Student: The target is an NAD(P)H nitroreductase from Bacillales.

Target sequence: MAIQTTIQERRTVRELETTSIPRETLYKLLEIASYAPFHSKQEPWHVTIIEDPNEKQHFLEQVLVSYQRTGVTSNYTEEQHEKLRQSYTSYYHDTPLHLLVTTDREDTEKKQLESVGATSAFIQNLQLSAWEEEIGVVWRTNPYIFDEEFGRAMGVPEDQKMIGSLHLGYPKRVPKKKERKSVESWTQTLNQVLGIE

Starting binder: MRETAEERARRLLRYYIIDIAPVADPIMQDPNLTLEQKAELILEYGDADDFDDYVDDDDDDAFSFVSLVRAFRDFFRR

Folding the sequences together gives this model.
């Protein structure tokens, strides 16, 4: 299997089976993903596994509380909030594995850019490795990722910054490939950018 | 008999509601937008990779992201 084929065929998968992912499989994928490059002295990424029913329940409840706090659901009636809670309960429990991924919080723009970039490379390695095991992933940056109170409720230390949540499982359906723009539409030489013939 | 696009959207909403709900409220409340325009905005402001691949232009029925947004709206009316 060529690496280029895996990169091109990987899809974000939202429709996931309830079948559990073996913990040994997860740790193998995380180990492979940890070969992402980084500039800091140590690997900047951190992963919280959310798999037990009590962990999933806490996660979904904190998401919904965050949405009330941050105004996402501020116009919801109590009945609408309960309907949303029921839907989230179903999805979060039926999804076999969730990961919350954070990175080291840094004190300069340069270091923070490098930390976020390295952790994003780690996540992409994880998504590609999972694909080769027929595991689908969706990577989310919903509003709760930016809510510091949500972070505290999920146990994220003050010296870490949330990057996203990942939802993982075996695909029920693989989405159709979306065509990509031609390389020429987003690639120029410096001479082209500067108008030098 | 095959499932209609609306029946499919209601069945599948559980997978997509967590993509729609975080961005939907101000968009859905705008009286000047058609449902299609609302769906386009929700796609644009969505926060997951490959979000617009919900649309399957090879299907022989009318299932689309608009169908999911309609199902989302109707979910809260029931």
């Amino acid at each position: 299997m060529a690496i280029q084929t895996t990169i091109q065929e990987r899809r974000t998968v939202r429709e996931l089976e309830t079948t559990s992912i073996p913990r040994e499989t997860l740790y193998k994928l995380l180990e492979i993903a940890s070969y992402a490059p980084f500039h800091s002295k140590q690997e900047p990424w951190h992963v919280t596994i959310i798999e037990d029913p009590n962990e999933k329940q806490h996660f979904l409840e904190q998401v919904l509380v965050s949405y009330q706090r941050t105004g996402v659901t501020s116009n919801y009636t109590e009945e609408q909030h309960e309907k949303l809670r029921q839907s989230y309960t179903s999805y979060y429990h039926d999804t076999p594995l969730h990961l919350l991924v954070t990175t080291d919080r840094e004190d300069t723009e340069k270091k923070q850019l490098e930390s976020v970039g390295a952790t994003s490379a780690f996540i992409q390695n994880l998504q590609l490795s999972a694909w080769e095991e027929e595991i689908g992933v969706v990577w989310r940056t919903n509003p709760y990722i930016f809510d510091e109170e949500f972070g505290r409720a999920m146990g994220v230390p003050e010296d870490q910054k949330m990057i996203g949540s990942l939802h993982l499982g075996y695909p029920k359906r693989v989405p159709k490939k979306k065509e990509r723009k031609s390389v020429e539409s987003w690639t120029q030489t410096l001479n082209q950018v500067l108008g030098i013939e | 008999m095959r499932e209609t696009a609306e029946e499919r959207a209601r069945r599948l909403l559980r997978y997509y509601i967590i993509d729609i709900a975080p961005v939907a409220d101000p968009i859905m409340q705008d009286p000047n937008l058609t449902l299609e325009q609302k769906a386009e905005l929700i796609l644009e402001y969505g926060d997951a990779d490959d979000f617009d691949d919900y649309v399957d232009d090879d299907d022989d029925d009318a299932f689309s992201f608009v169908s999911l947004v309609r199902a989302f709206r109707d979910f809260f009316r029931r």

Tutor: All structures and outcomes here are computed predictions, untested by experiment.

Student: What do the binder mutations D47H, A48H and F75E do?

Tutor: D47 hydrogen-bonds to target T141, A48 grazes target W139, and F75 rests against target K83. Together the mutations are expected to hurt. H47 has no lasting contact, and H48 and E75 only brush the target. Losing the loop's hold on T141 may be responsible, and the starting design stays.

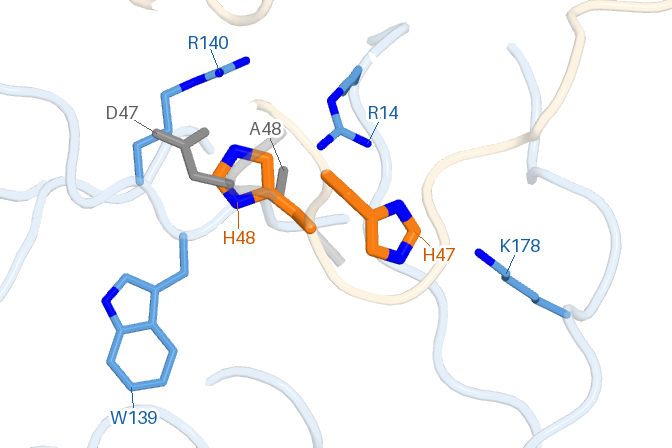
D47H and A48H near target R14 and W139, with the old binder overlaid on the new pose, old side chains gray, new ones orange and target residues blue. Throughout, dashed lines are the polar contacts of just the one model drawn; the text counts only contacts that most of the models share.

Student: What about D25N, D52T and Y54G?

Tutor: D25 hydrogen-bonds to target N75, while D52 and Y54 touch target K178 and R14. This design should make little difference and is not kept. N25 adds a bond to target V72, T52 to K178 and G54 to R173, perhaps offset by binder Y16 losing its bond to target E15.

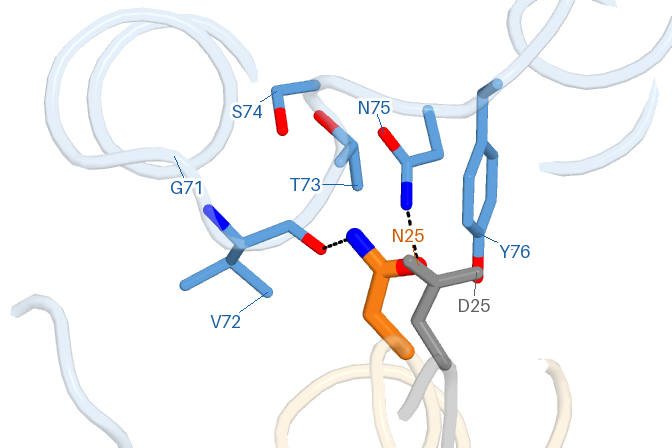
D25N beside target V72, N75 and Y76.

Student: And Q29R, D53Y and D58Y?

Tutor: Q29 grazes target N75, and the aspartates form salt bridges with target R14 and K176. No real change is expected, so the starting design remains. R29 bonds to target N75 and Y58 to E15, while Y53 makes little contact. The new bonds may just replace the lost bridges.

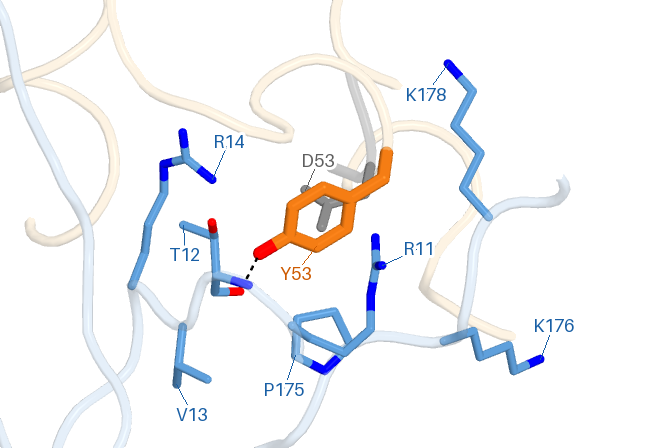
D53Y near target R14, P175 and K178.

Student: What happens with I17W and F72L?

Tutor: I17 lies against target L84 and S87, and F72 brushes target Y76. The pair is expected to hurt badly. The binder cannot be placed reliably, so contacts offer no explanation, though tryptophan may be too bulky here.

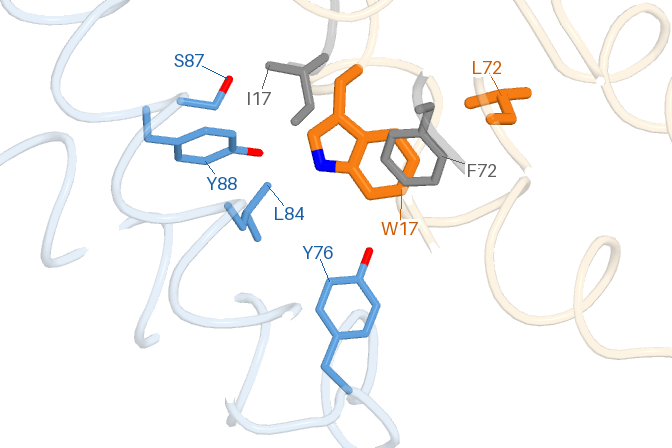
I17W and F72L with target Y76, L84, S87 and Y88.

Student: How about D25H and R78F?

Tutor: D25 bonds to target N75, and R78's backbone to target K83. These are expected to help, making this the best design so far. H25 bonds to N75's backbone, and both new rings lie against target Y76. Covering that tyrosine plausibly explains the gain, though neither mutation can be credited alone.

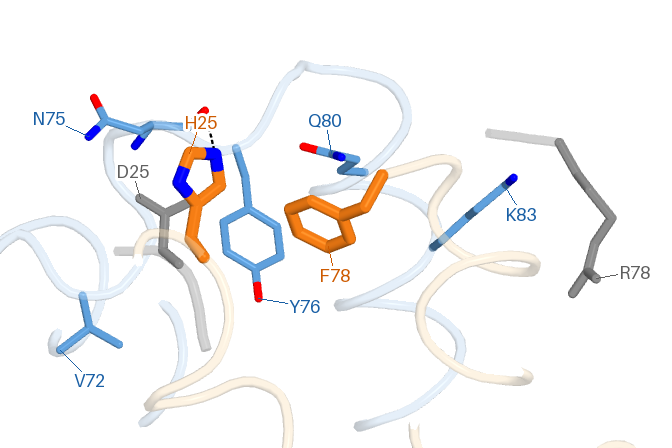
D25H and R78F around target N75, Y76 and K83.

Student: From there, what do Y15N, D47F and F76Y do?

Tutor: Y15 touches target R14 and E15 and bonds to K172, D47 bonds to target T141 and N142, and F76 lies along the target helix around K83. This design is expected to hurt greatly and is dropped. N15 keeps only E15, and F47 hardly reaches the target. Those losses probably outweigh binder Y76's new bonds to target K83 and S87.

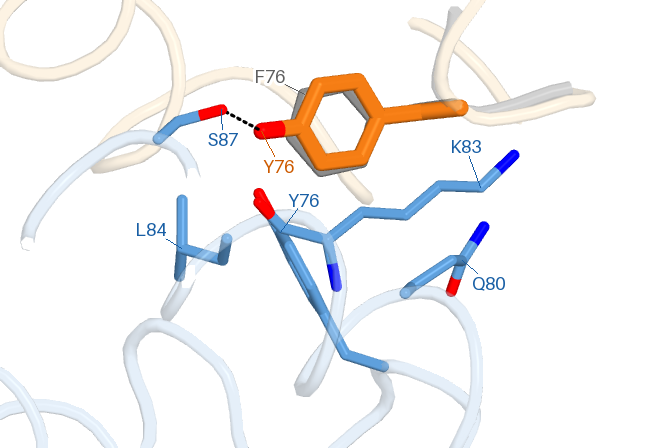
F76Y beside target Q80, K83, L84 and S87.

Student: And Y16W with F78N?

Tutor: Y16 touches target R14 and bonds to E15, while F78 covers target Y76. The predictions have this hurting severely, so it is discarded. No dependable pose emerges to explain why, but tryptophan might crowd its site, and asparagine removes a contacting ring.

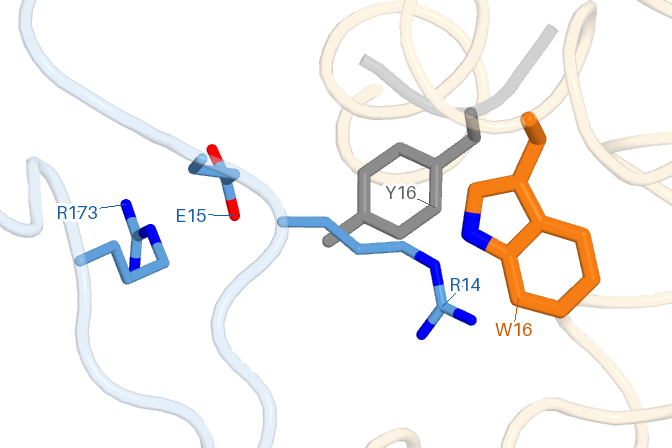
Y16W with target R14, E15 and R173.

Student: What about Y16F, D57K and F75L?

Tutor: Y16 has those same contacts, D57 has no stable partner, and F75 rests on target K83. The combination is expected to help and becomes the best design so far. F16 still touches target R14, K57 stays free, and L75 only skims K83. Binder R11 gains a salt bridge with target E15, so removing the hydroxyl may free that glutamate for a charged partner, though no mutation is isolated.

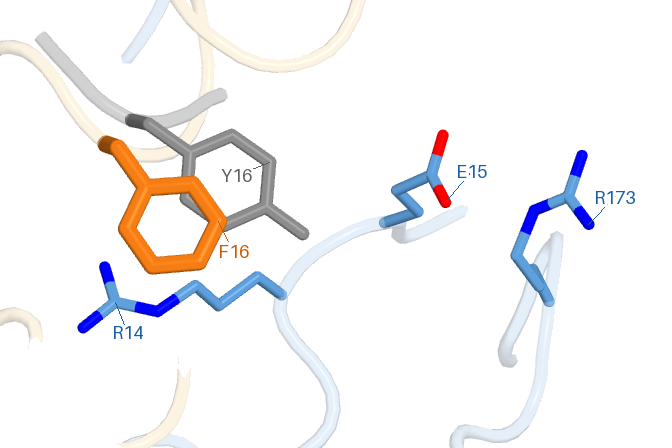
Y16F with target R14, E15 and R173.

Student: What comes of adding D53F and F76Y?

Tutor: D53 touches target P175, and F76 meets target Y76, Q80, K83 and L84. Expect these to hurt, so neither is kept. F53 moves to target R14 and E15, the new tyrosine bonds to L84's backbone, and binder P22 loses target P143. Both designs with F76Y fare worse, hinting that its hydroxyl is unwelcome.

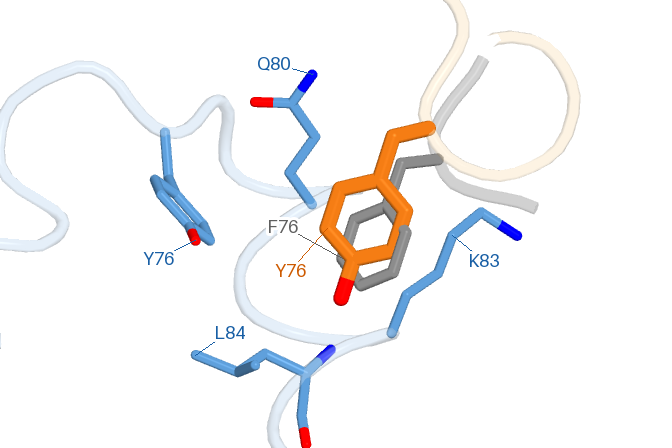
F76Y among target Y76, Q80, K83 and L84.

Student: And A24I, V55A and L75I?

Tutor: A24 grazes target Y76, V55 has no lasting contact, and L75 skims target K83 and S87. This set is expected to hurt a great deal and is left behind. The replacements remain just as peripheral, while binder D47 loses its bond to target N142. The contacts do not explain so large a drop.

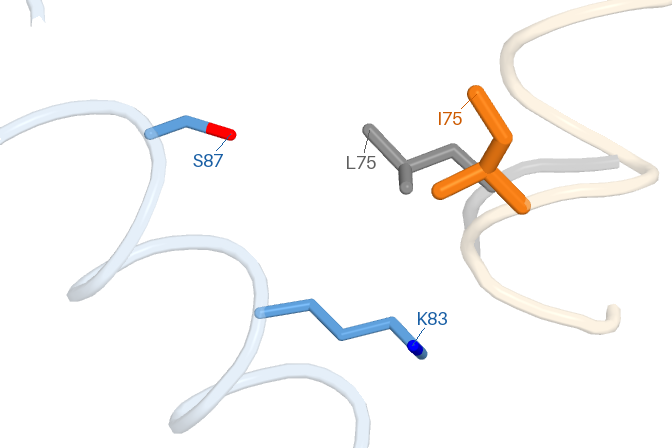
L75I near target K83 and S87.

Student: What do F16K, D19K and L75I do?

Tutor: F16 touches target R14, D19 forms salt bridges with target R14 and R140, and L75 skims target K83. They are expected to hurt badly and are not carried forward. Both lysines sit near R14, I75 stays marginal, and the binder shifts. Trading attraction for repulsion beside the arginines is the likely cause, although L75I may contribute.

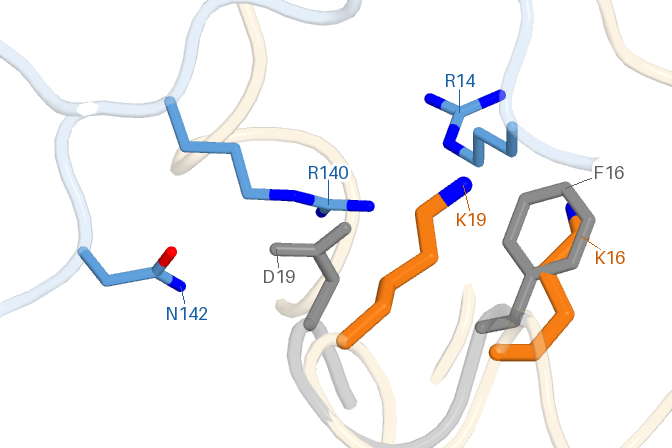
D19K and F16K near target R14, R140 and N142.

Student: How about A21F, H25Y and F78L?

Tutor: A21's backbone bonds to target Y76, H25 engages target N75 and Y76, and F78 now only brushes that patch. The design is expected to hurt considerably and is set aside. F21 reaches target V72, T73 and L84, Y25 trades N75 for target Q80, and L78 makes little contact. Binder L12, I17 and D47 lose contacts, suggesting that added bulk unsettles the wider interface.

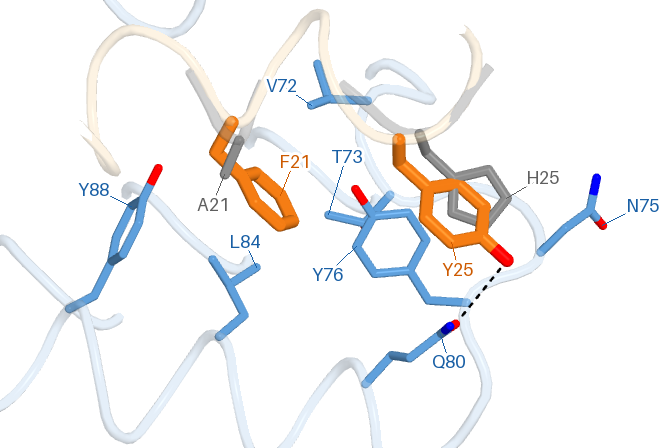
A21F and H25Y among target V72, N75, Y76, Q80 and L84.

Student: And M1H with I18D?

Tutor: M1 has no stable partner, while I18 nestles among target Y88, Y91, Y92 and R140. This pair is expected to hurt severely, so it is dropped. H1 stays free, and D18 hydrogen-bonds to target Y67, Y88, Y92 and N142. Those bonds probably cannot repay the cost of stripping water from a charge in an aromatic pocket.

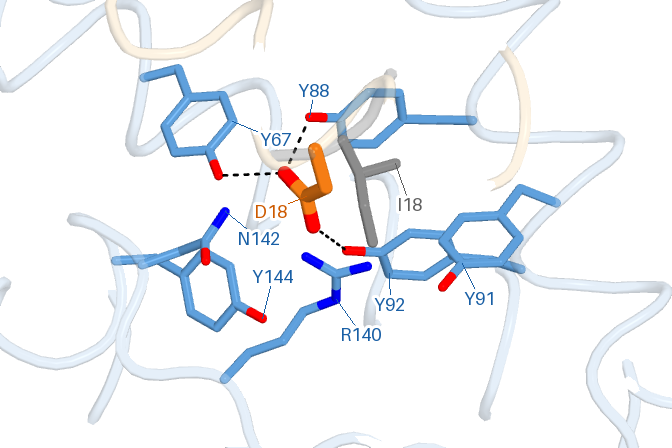
I18D among target Y67, Y88, Y91, Y92 and N142.

Student: What about Y15F, D56Y and K57E?

Tutor: Y15 touches target R14 and E15 and bonds to K172, D56 grazes target K176, and K57 is free. The mutations are expected to hurt, leaving the best design so far unchanged. F15 keeps its packing but loses its hydrogen bonds, Y56 bonds to target R173, and E57 finds no partner. Y15N also loses the K172 bond, so the hydroxyl may matter.

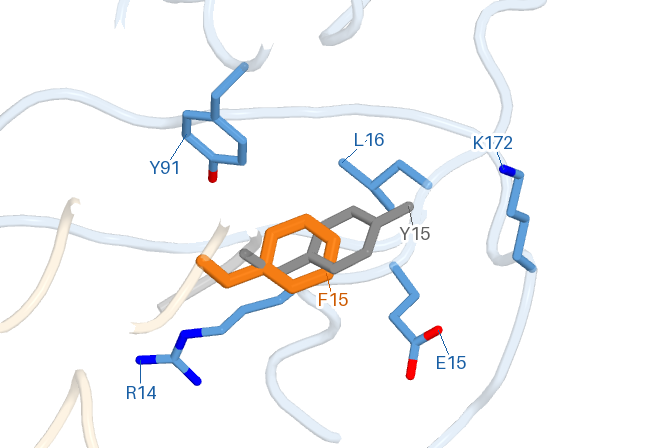
Y15F beside target R14, E15 and K172.

Student: What happens with I18P, D53Q and F72Y?

Tutor: I18 occupies the target's tyrosine pocket, D53 touches target P175, and F72 brushes target Y76. Together they are expected to help, giving a new best design so far. P18 keeps target Y91 and R140, Q53 bonds to target K176's backbone and touches K178, and Y72 stays peripheral. The gain may come from securing that target loop while leaving the pocket's occupant nonpolar.

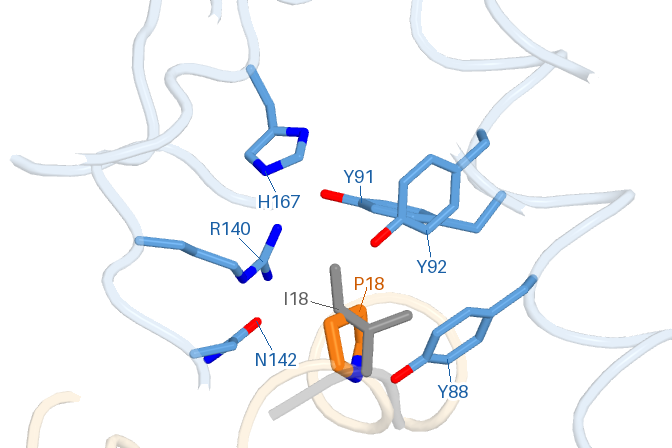
I18P among target Y88, Y91, Y92 and R140.

Student: And binder R14Y with V55I?

Tutor: Binder R14 bonds to target S90 and forms a salt bridge with D94, while V55's backbone bonds to target K176. The expected effect is neutral, and neither is kept. Y14 lies against target S90 and Y91 and hydrogen-bonds to D94, apparently compensating for the bridge. I55 retains the backbone bond.

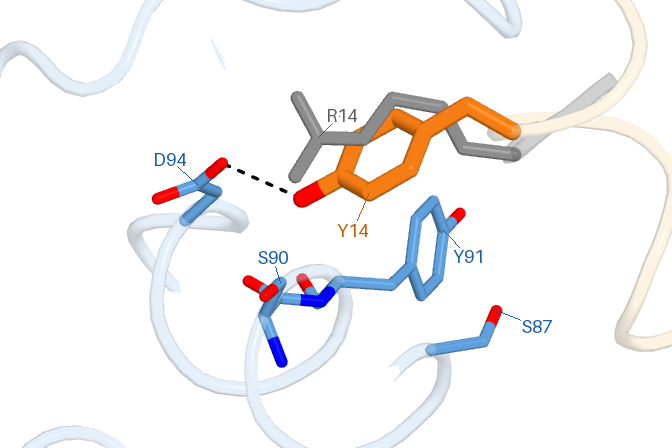
R14Y beside target S90, Y91 and D94.

Student: Which design is best overall?

Tutor: The one carrying Y16F, I18P, D25H, D53Q, D57K, F72Y, F75L and R78F. It is predicted to be far better than the start, with a confidently modelled interface.

Final binder: MRETAEERARRLLRYFIPDIAPVAHPIMQDPNLTLEQKAELILEYGDADDFDQYVDKDDDDAFSFVSLVRAYRDLFRF

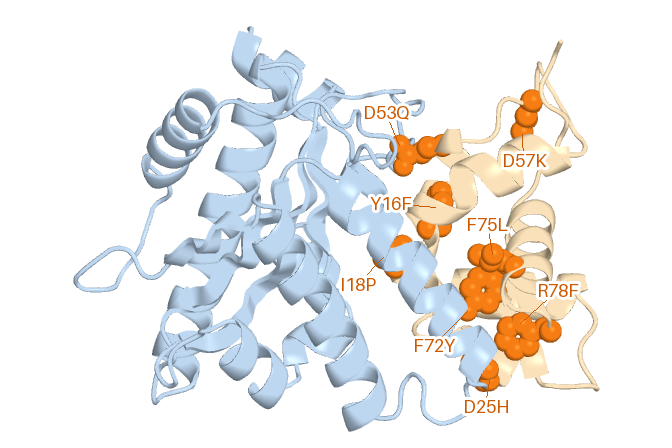
The whole final complex, with the target pale blue, the binder pale orange and side chains that differ from the start as orange spheres.

Student: What does this target want from a binder?

Tutor: The predictions favor acidic binder residues at 19 and 50 facing target R14, with D19 also reaching R140. Beside them, they favor tyrosine at 15, phenylalanine at 16 and a compact nonpolar residue at 18 against target Y91. Binder arginines 11, 14 and 77 pair with target E15, D94 and E79, though tyrosine appears tolerated at 14. At the edges, the favored design has H25 on target N75 and Y76, Q53 along target K176's backbone, and F76 against target Q80, K83 and L84.

They disfavor lysines near target R14, a charge at binder 18, tryptophan at 16 or 17, and rings replacing D47. Since every design changes several residues, each single-position preference is an inference.